Side-chain swaps in a nanobody designed against ribosomal protein uS11

This site asks a binder to cover a tryptophan and its nonpolar neighbours while satisfying the charged and hydrogen-bonding groups around them. The target is small ribosomal subunit protein uS11 from Prochlorococcus marinus, and the binder is a 123-residue nanobody. All structures and binding outcomes here are computed predictions, not measurements.

Target sequence: MAKPTKKTGSKKTKRNVPNGVAHIQSTFNNTIVSIADTAGEVIAWSSAGASGFKGARKGTPFAAQTAAEAAARRALEQGMRQIEVLVRGPGSGRETAIRALQVAGLEITLIRDVTPLPHNGCRRPKRRRV

Starting nanobody: QVQLVESGGGLVQAGGSLRLSCAASGRGYRIVVMGWFRQAPGKERESVAAITLGRGSTHYADSVKGRFTISRDNSKNTVYLQMNSLKPEDTAVYYCAALARPRGNPGDLYEYWGQGTQVTVSS

Predicted starting complex, target first:
């Protein structure tokens, strides 16, 4: 027995965008999730604010989960299946947002923390002017 | 900071049309995507439509596809939502939202929201 196809007959312009990049920006007071195709164009986004959370609740893991679920659903509707995840910032919702993307049905192929950090252990060719 | 100001809401009969506008102002930021969300009383806020400011790609909620159109006037940092064939279930507060990067620190993303505009569709 085969499962029915999702949204049979209601499929909009399918982009055939199977691979993409999710950016999770988690701050003390908010989580923003954006999902882009391989050319860098954002095709879906959501946030704790977009999900209706207010004030301090926007910084919670639950708000981050809700934001990630909303963004993932929109990406899946456009045919996205596999993503790399770039996570940025110190907020408490980082791991929860990542798990929510996976639970929603996106296959995560890579997770990388891209929070800006000083060079460690390797001298840069460019150096400070003093 | 970016400020978003919505206009165009109101009362309309079922089957009618409204056009919402959202003007973005402020300095020091580059807007990446703008969109519309709505929230009816007792319901969760939902995405309605969005447009990217790079390639102009658009996305719509299933419930509004074929009836609503999002567009942008790049020269004015303004987006529009043309709402046709309105139904009573479209009644909600509509919010404009934007995702923007600060020009001095372009690695960060910030979101901004308008105050919302009421749309009421009578039967």
């Amino acid at each position: 027995m085969a499962k029915p196809t999702k949204k049979t007959g209601s499929k909009k312009t399918k982009r055939n965008v199977p691979n993409g990049v999710a950016h999770i920006q988690s701050t003390f007071n908010n989580t923003i999730v954006s999902i882009a195709d391989t050319a860098g164009e954002v095709i879906a986004w959501s946030s704790a604010g977009a999900s209706g959370f207010k004030g301090a609740r926007k910084g919670t893991p639950f708000a981050a989960q809700t934001a990630a679920e909303a963004a993932a659903r929109r990406a899946l509707e456009q045919g996205m299946r596999q993503i790399e995840v770039l996570v940025r910032g110190p907020g408490s919702g980082r791991e929860t947002a990542i798990r929510a993307l996976q639970v929603a049905g996106l296959e995560i192929t890579l997770i990388r923390d891209v929070t800006p950090l000083p060079h460690n252990g390797c001298r840069r060719p460019k150096r400070r002017r003093v | 900071q970016v400020q978003l100001v919505e206009s165009g809401g109101g009362l309309v009969q079922a089957g009618g049309s409204l056009r919402l506008s959202c003007a973005a102002s402020g300095r020091g930021y580059r807007i990446v995507v703008m969109g519309w969300f709505r929230q009816a009383p007792g319901k969760e806020r939902e995405s309605v439509a969005a447009i990217t400011l790079g390639r102009g790609s658009t996305h719509y909620a299933d419930s509004v596809k074929g009836r609503f159109t999002i567009s942008r006037d790049n020269s004015k940092n303004t987006v529009y939502l043309q709402m046709n064939s309105l139904k009573p279930e479209d009644t909600a507060v509509y919010y404009c939202a934007a995702l923007a990067r600060p020009r001095g620190n372009p690695g960060d993303l910030y979101e901004y929201w308008g105050q919302g505009t009421q749309v009421t569709v009578s039967s």

Numbering is sequential along each chain and follows no antibody scheme. In the starting model, binder Val33, Phe37, Ala97 and Leu99 gather around target Trp45. The nanobody's CDR2 loop meets target Glu41, while CDR3 makes polar contacts with target Gln25, Asn30, Ser47 and Arg88. Each mutant carries one swap in the nanobody and is compared with its parent, the working design, which is the best sequence so far.

(1) Judged against the starting design, serine in place of Thr52 confers improved predicted binding. Either residue at this CDR2 position lies against target Glu41 and hydrogen-bonds to it. Elsewhere, binder Arg55 gains a salt bridge to that glutamate, and binder Leu99 loses contact with target Ile32. Removing a methyl group may let the loop settle differently in this background. Ser52 is carried forward.

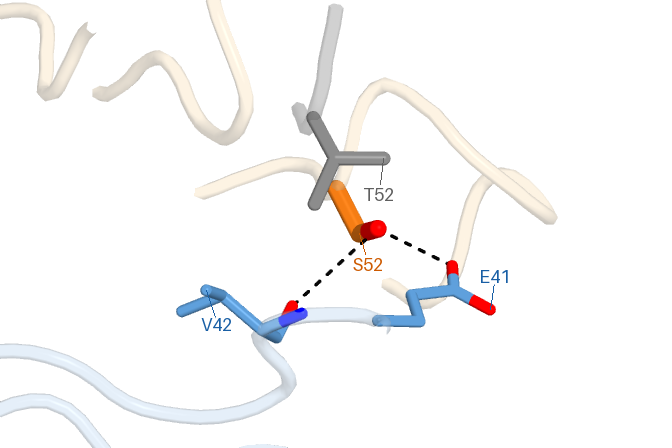
Serine (orange) in place of Thr52 (gray), with target Glu41 and Val42 in blue. Only one of the repeated predictions is pictured each time, with dashes for its possible hydrogen bonds; the text follows the consensus of the predictions, so the two can differ.

(2) In models of the complex, the mutant with aspartate in place of Asn105 binds about as favorably as the working design. Neither side chain at this CDR3 position keeps a lasting contact with the target, so the new charge has no evident partner. Asn105 stays.

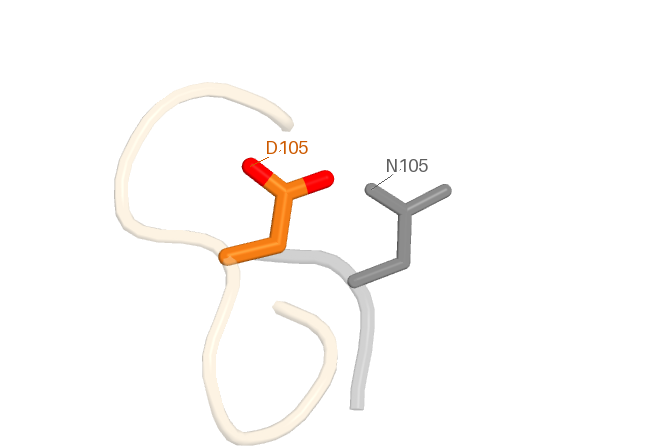
Aspartate in place of Asn105, with the earlier binder laid onto the new pose and no target residue near enough to draw.

(3) Once lysine stands in place of Ser52, predicted affinity is far lower. Serine hydrogen-bonds to target Glu41, whereas the mutant cannot be placed reliably on the target. Lysine would complement the glutamate's charge, but its long side chain may not fit where a short one already reaches. Ser52 stays.

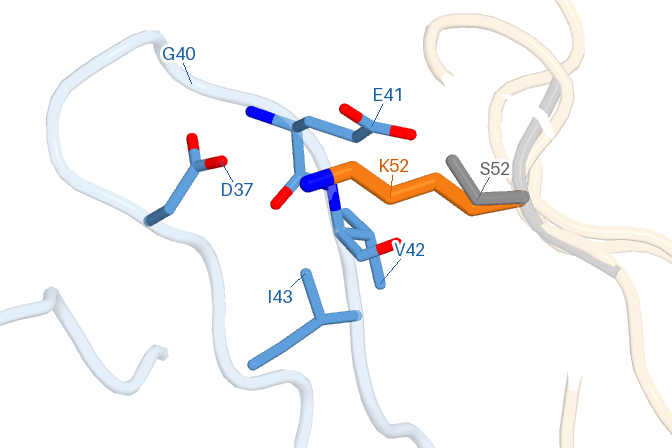
Lysine in place of Ser52, laid onto the earlier pose beside target Asp37, Glu41, Val42 and Ile43.

(4) With threonine in place of Gly35, the nanobody is expected to bind the target more readily. Glycine at this CDR1 position only grazes target Trp45, while threonine rests against it and adds a hydrogen bond. A small side chain with both methyl and hydroxyl groups plausibly suits an indole, which is largely nonpolar but carries an NH. Binder His59 also shifts from target Arg74 to target Ile43 and Gln78, and binder Leu109 gains contact with target Ile32. Thr35 joins the working design.

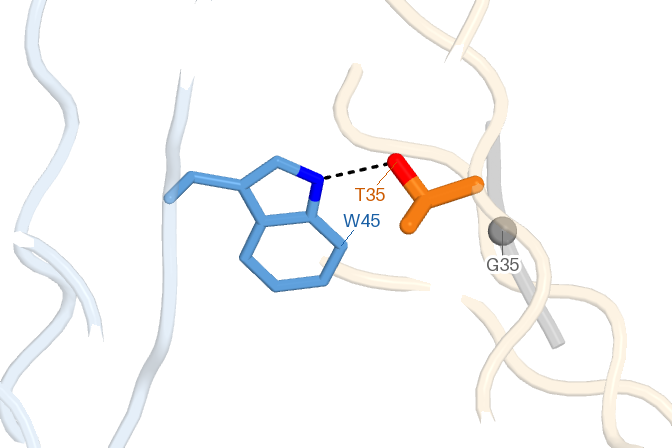
Threonine in place of Gly35, with target Trp45.

(5) Compared with the working design, valine in place of Leu99 confers diminished predicted binding. Both CDR3 residues contact target Trp45, and the mutant even loses a close approach of like charges between binder Asp62 and target Glu77. These contacts do not explain the decline. Leu99 is retained.

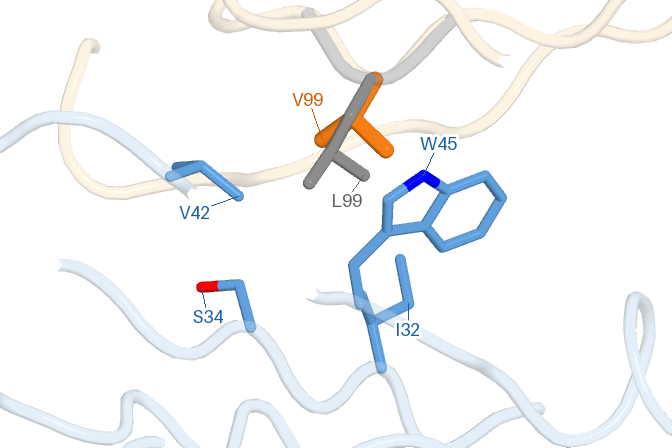
Valine in place of Leu99, with target Ile32, Ser34, Val42 and Trp45.

(6) In the modelled complex, the mutant with asparagine in place of Arg55 binds about as well as the working design. At this stage the CDR2 arginine forms a salt bridge with target Asp37 and a backbone hydrogen bond to target Glu41. Asparagine keeps only the packing against that glutamate, which suggests that the lost polar contacts bring little net benefit. Arg55 remains.

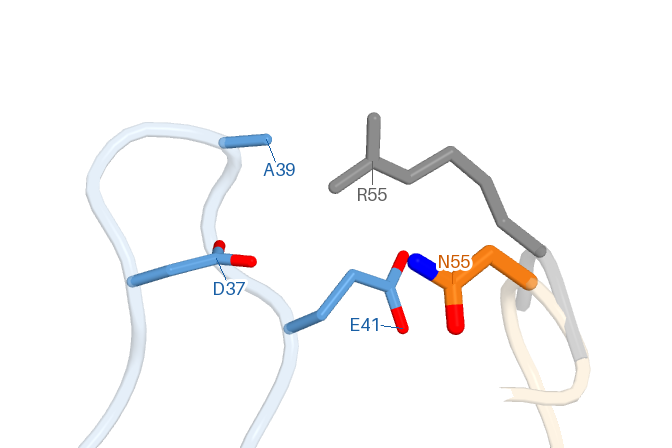
Asparagine in place of Arg55, with target Asp37, Ala39 and Glu41.

(7) Once isoleucine is in place of Thr35, computed affinity falls sharply. No dependable arrangement of the complex emerges. Isoleucine replaces the hydroxyl that bonds to target Trp45 with a larger, nonpolar ethyl group, so crowding, loss of the bond or both may be responsible. Thr35 is kept.

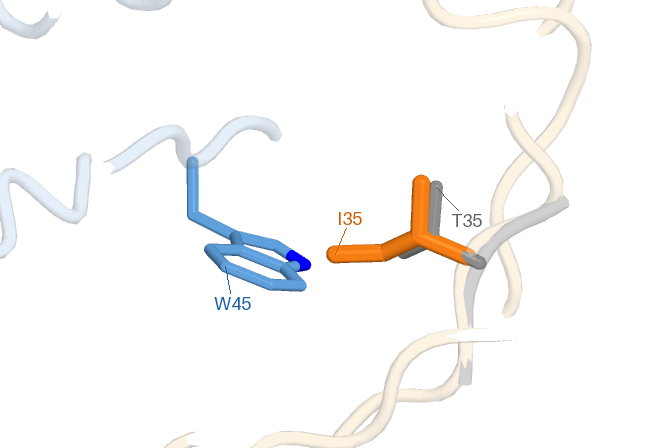
Isoleucine in place of Thr35, laid onto the earlier pose beside target Trp45.

(8) With proline in place of Leu109, the nanobody is predicted to bind less readily. This CDR3 leucine lies against target Ile32 and hydrogen-bonds through its backbone to target Gln25, while proline scarcely reaches either. Proline's short ring, restricted backbone and missing NH could account for this. A hydrogen bond from binder Arg45 to the backbone of target Gly49 and added packing of binder Asp108 against target Arg88 do not compensate. Leu109 stays.

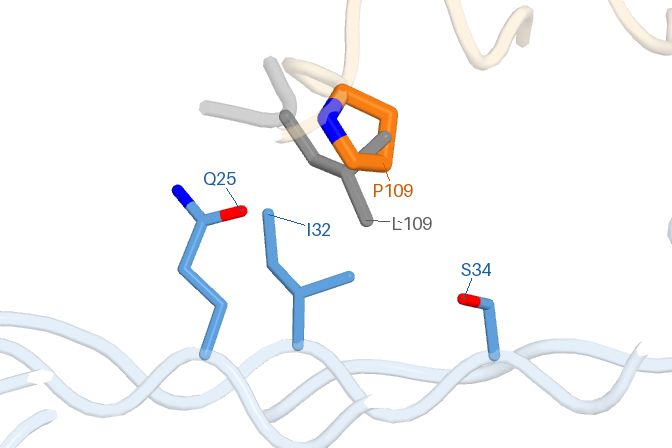
Proline in place of Leu109, with target Gln25, Ile32 and Ser34.

(9) Judged against the working design, threonine in place of Ser52 confers essentially no change in predicted binding. Both hydroxyls bond to target Glu41. This swap reverses the first one, now with Thr35 present, so serine's earlier advantage may depend on the surrounding sequence. Ser52 is retained.

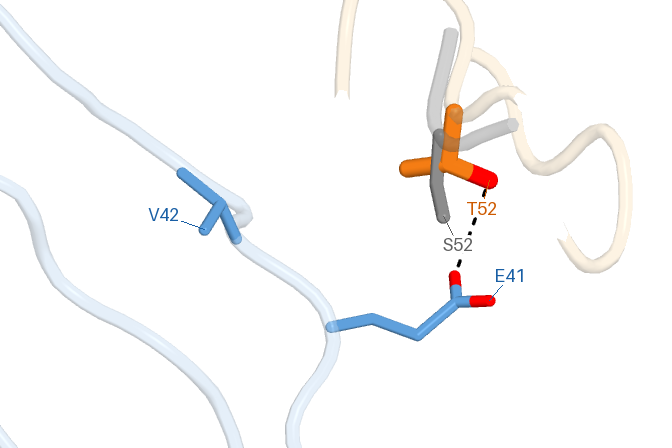
Threonine in place of Ser52, with target Glu41 and Val42.

(10) In models of the complex, the mutant with phenylalanine in place of Thr35 binds far less favorably than the working design. Its position on the target is too uncertain for contacts to be assigned. A phenyl ring can stack with tryptophan, but here it probably overfills the space beside target Trp45, and it lacks threonine's hydroxyl. Thr35 remains.

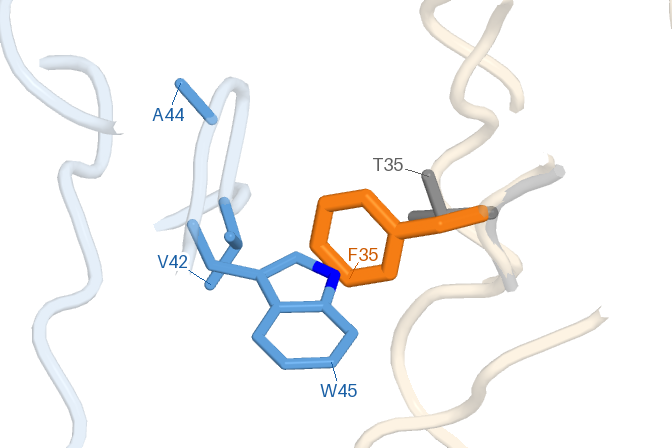
Phenylalanine in place of Thr35, laid onto the earlier pose beside target Val42, Ala44 and Trp45.

(11) Once threonine stands in place of Val32, expected affinity is about unchanged. The two side chains are similar in shape, and at this CDR1 position each only brushes target Val42. Polarity seems to matter little at so marginal a contact. The working design keeps Val32.

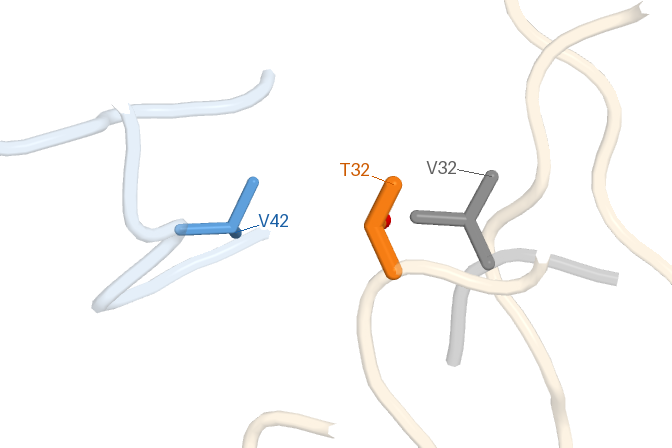
Threonine in place of binder Val32, with target Val42.

(12) With valine in place of Glu111, the nanobody is predicted to bind much less readily. The CDR3 glutamate hydrogen-bonds to target Asn30 and Ser47 while lying against target Trp45. Valine touches target Ile32 and Trp45 but makes neither bond, so nonpolar contact appears to be a poor substitute. Binder His59 also leaves target Ile43, and binder Asp62 no longer sits close to target Glu77. Glu111 stays.

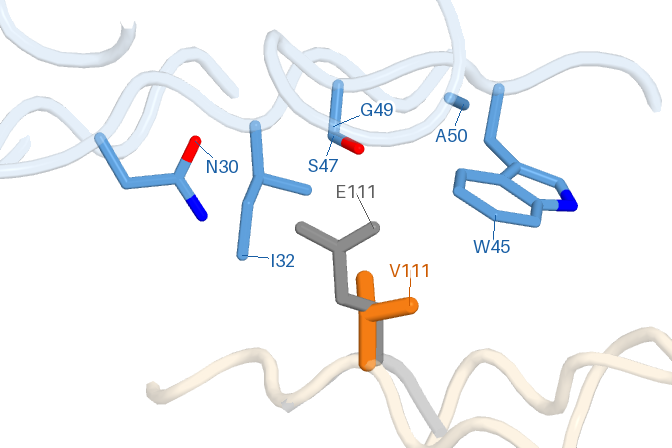
Valine in place of Glu111, with target Asn30, Ile32, Trp45 and Ser47.

(13) Relative to the working design, tyrosine in place of Leu99 confers greatly diminished predicted binding. Leucine sits against target Trp45, but the mutant yields no trustworthy model of the interface. Since the smaller valine also fares worse, the position seems to favor leucine's particular size and shape. Leu99 is kept.

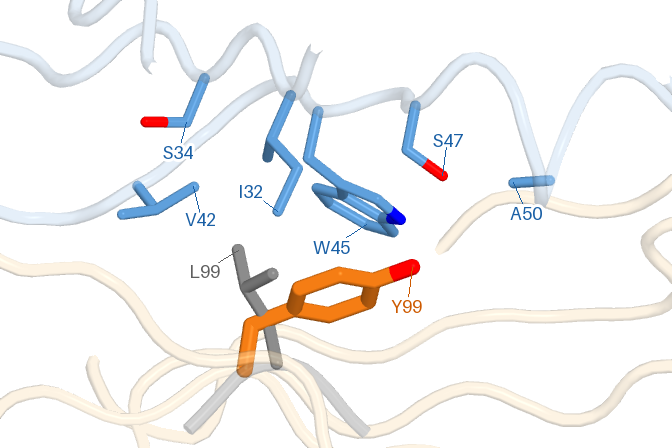
Tyrosine in place of Leu99, with target Ile32, Ser34, Val42 and Trp45.

(14) When the complex is modelled, the mutant with tyrosine in place of Glu111 binds far less favorably than the working design. No reliable binding geometry is found. Tyrosine can form hydrogen bonds, but its bulky, neutral ring is unlikely to reproduce the carboxylate's bonds to target Asn30 and Ser47. Glu111 remains.

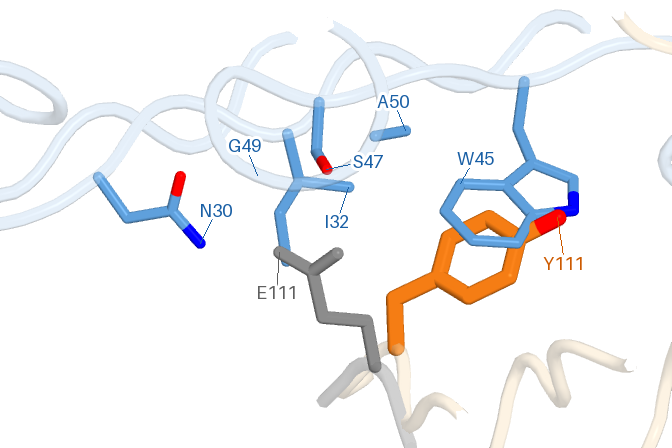
Tyrosine in place of Glu111, laid onto the earlier pose beside target Asn30, Ile32, Trp45 and Ser47.

(15) Once tyrosine is in place of Ser57, predicted affinity is higher. Serine at this CDR2 position makes only glancing contact with target Glu41. Tyrosine lies against both that residue and target Arg15, and hydrogen-bonds to the arginine. Its ring probably supplies contact surface while carrying the hydroxyl farther than serine can. Binder His59 also leaves target Ile43 and its bond to target Gln78, touching target Arg74 and bonding to target Glu77 instead. Tyr57 is carried forward.

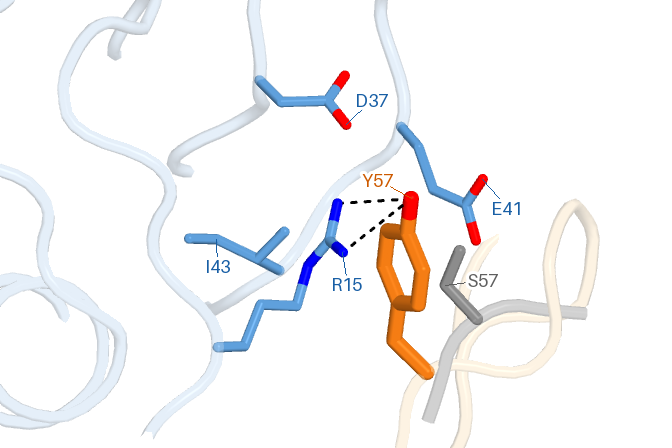
Tyrosine in place of Ser57, with target Arg15, Asp37, Glu41 and Ile43.

(16) With histidine in place of Glu111, the nanobody is expected to bind much less readily. Histidine preserves the packing against target Ile32 and Trp45 and the hydrogen bond to target Asn30, but the bond to target Ser47 is lost and the nanobody shifts on the target. Together with the valine and tyrosine mutants, this suggests that the position needs a group able to engage both polar partners. Glu111 is retained.

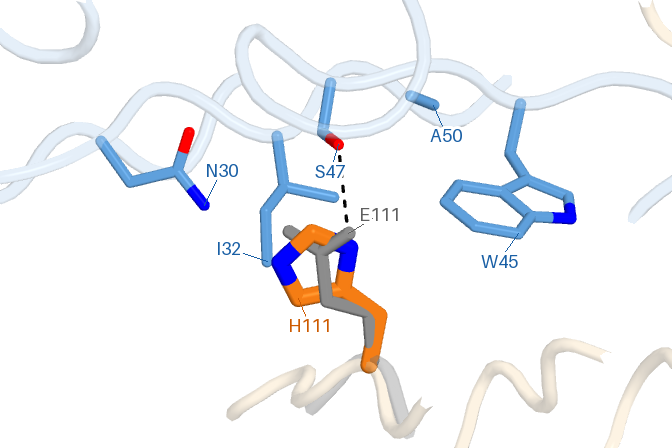
Histidine in place of Glu111, with target Asn30, Ile32, Trp45 and Ser47.

The best design overall is mutant 15, which combines threonine in place of Gly35, serine in place of Thr52 and tyrosine in place of Ser57. Its predicted binding is far better than that of the starting nanobody, and its interface is modelled with confidence.

Final nanobody: QVQLVESGGGLVQAGGSLRLSCAASGRGYRIVVMTWFRQAPGKERESVAAISLGRGYTHYADSVKGRFTISRDNSKNTVYLQMNSLKPEDTAVYYCAALARPRGNPGDLYEYWGQGTQVTVSS

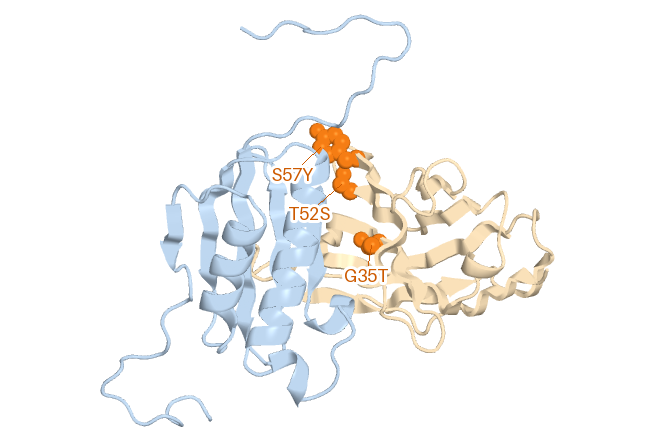
The whole final complex, with the target in pale blue, the binder in pale orange and the side chains of binder Thr35, Ser52 and Tyr57 as orange spheres.

The predictions favor a binder that surrounds target Trp45 with closely fitted side chains. These include a small, hydroxyl-bearing threonine at binder position 35 and a leucine at 99, alongside the untested Val33, Phe37 and Ala97. Next to this patch, they favor glutamate at binder position 111 to bridge target Asn30 and Ser47, and a residue such as leucine at 109 that can cover target Ile32 while its backbone bonds to target Gln25. In CDR2, they favor a short hydroxyl side chain at 52 for target Glu41, and tyrosine at 57 to reach target Arg15.

The swaps to avoid, on these predictions, are larger nonpolar residues at binder position 35, lysine at 52, valine or tyrosine at 99, proline at 109, and valine, tyrosine or histidine at 111. Binder positions 32, 55 and 105 each tolerate the one alternative tried. Two of the three gains come from enlarging a small residue that hardly reaches the target into one that both packs and hydrogen-bonds.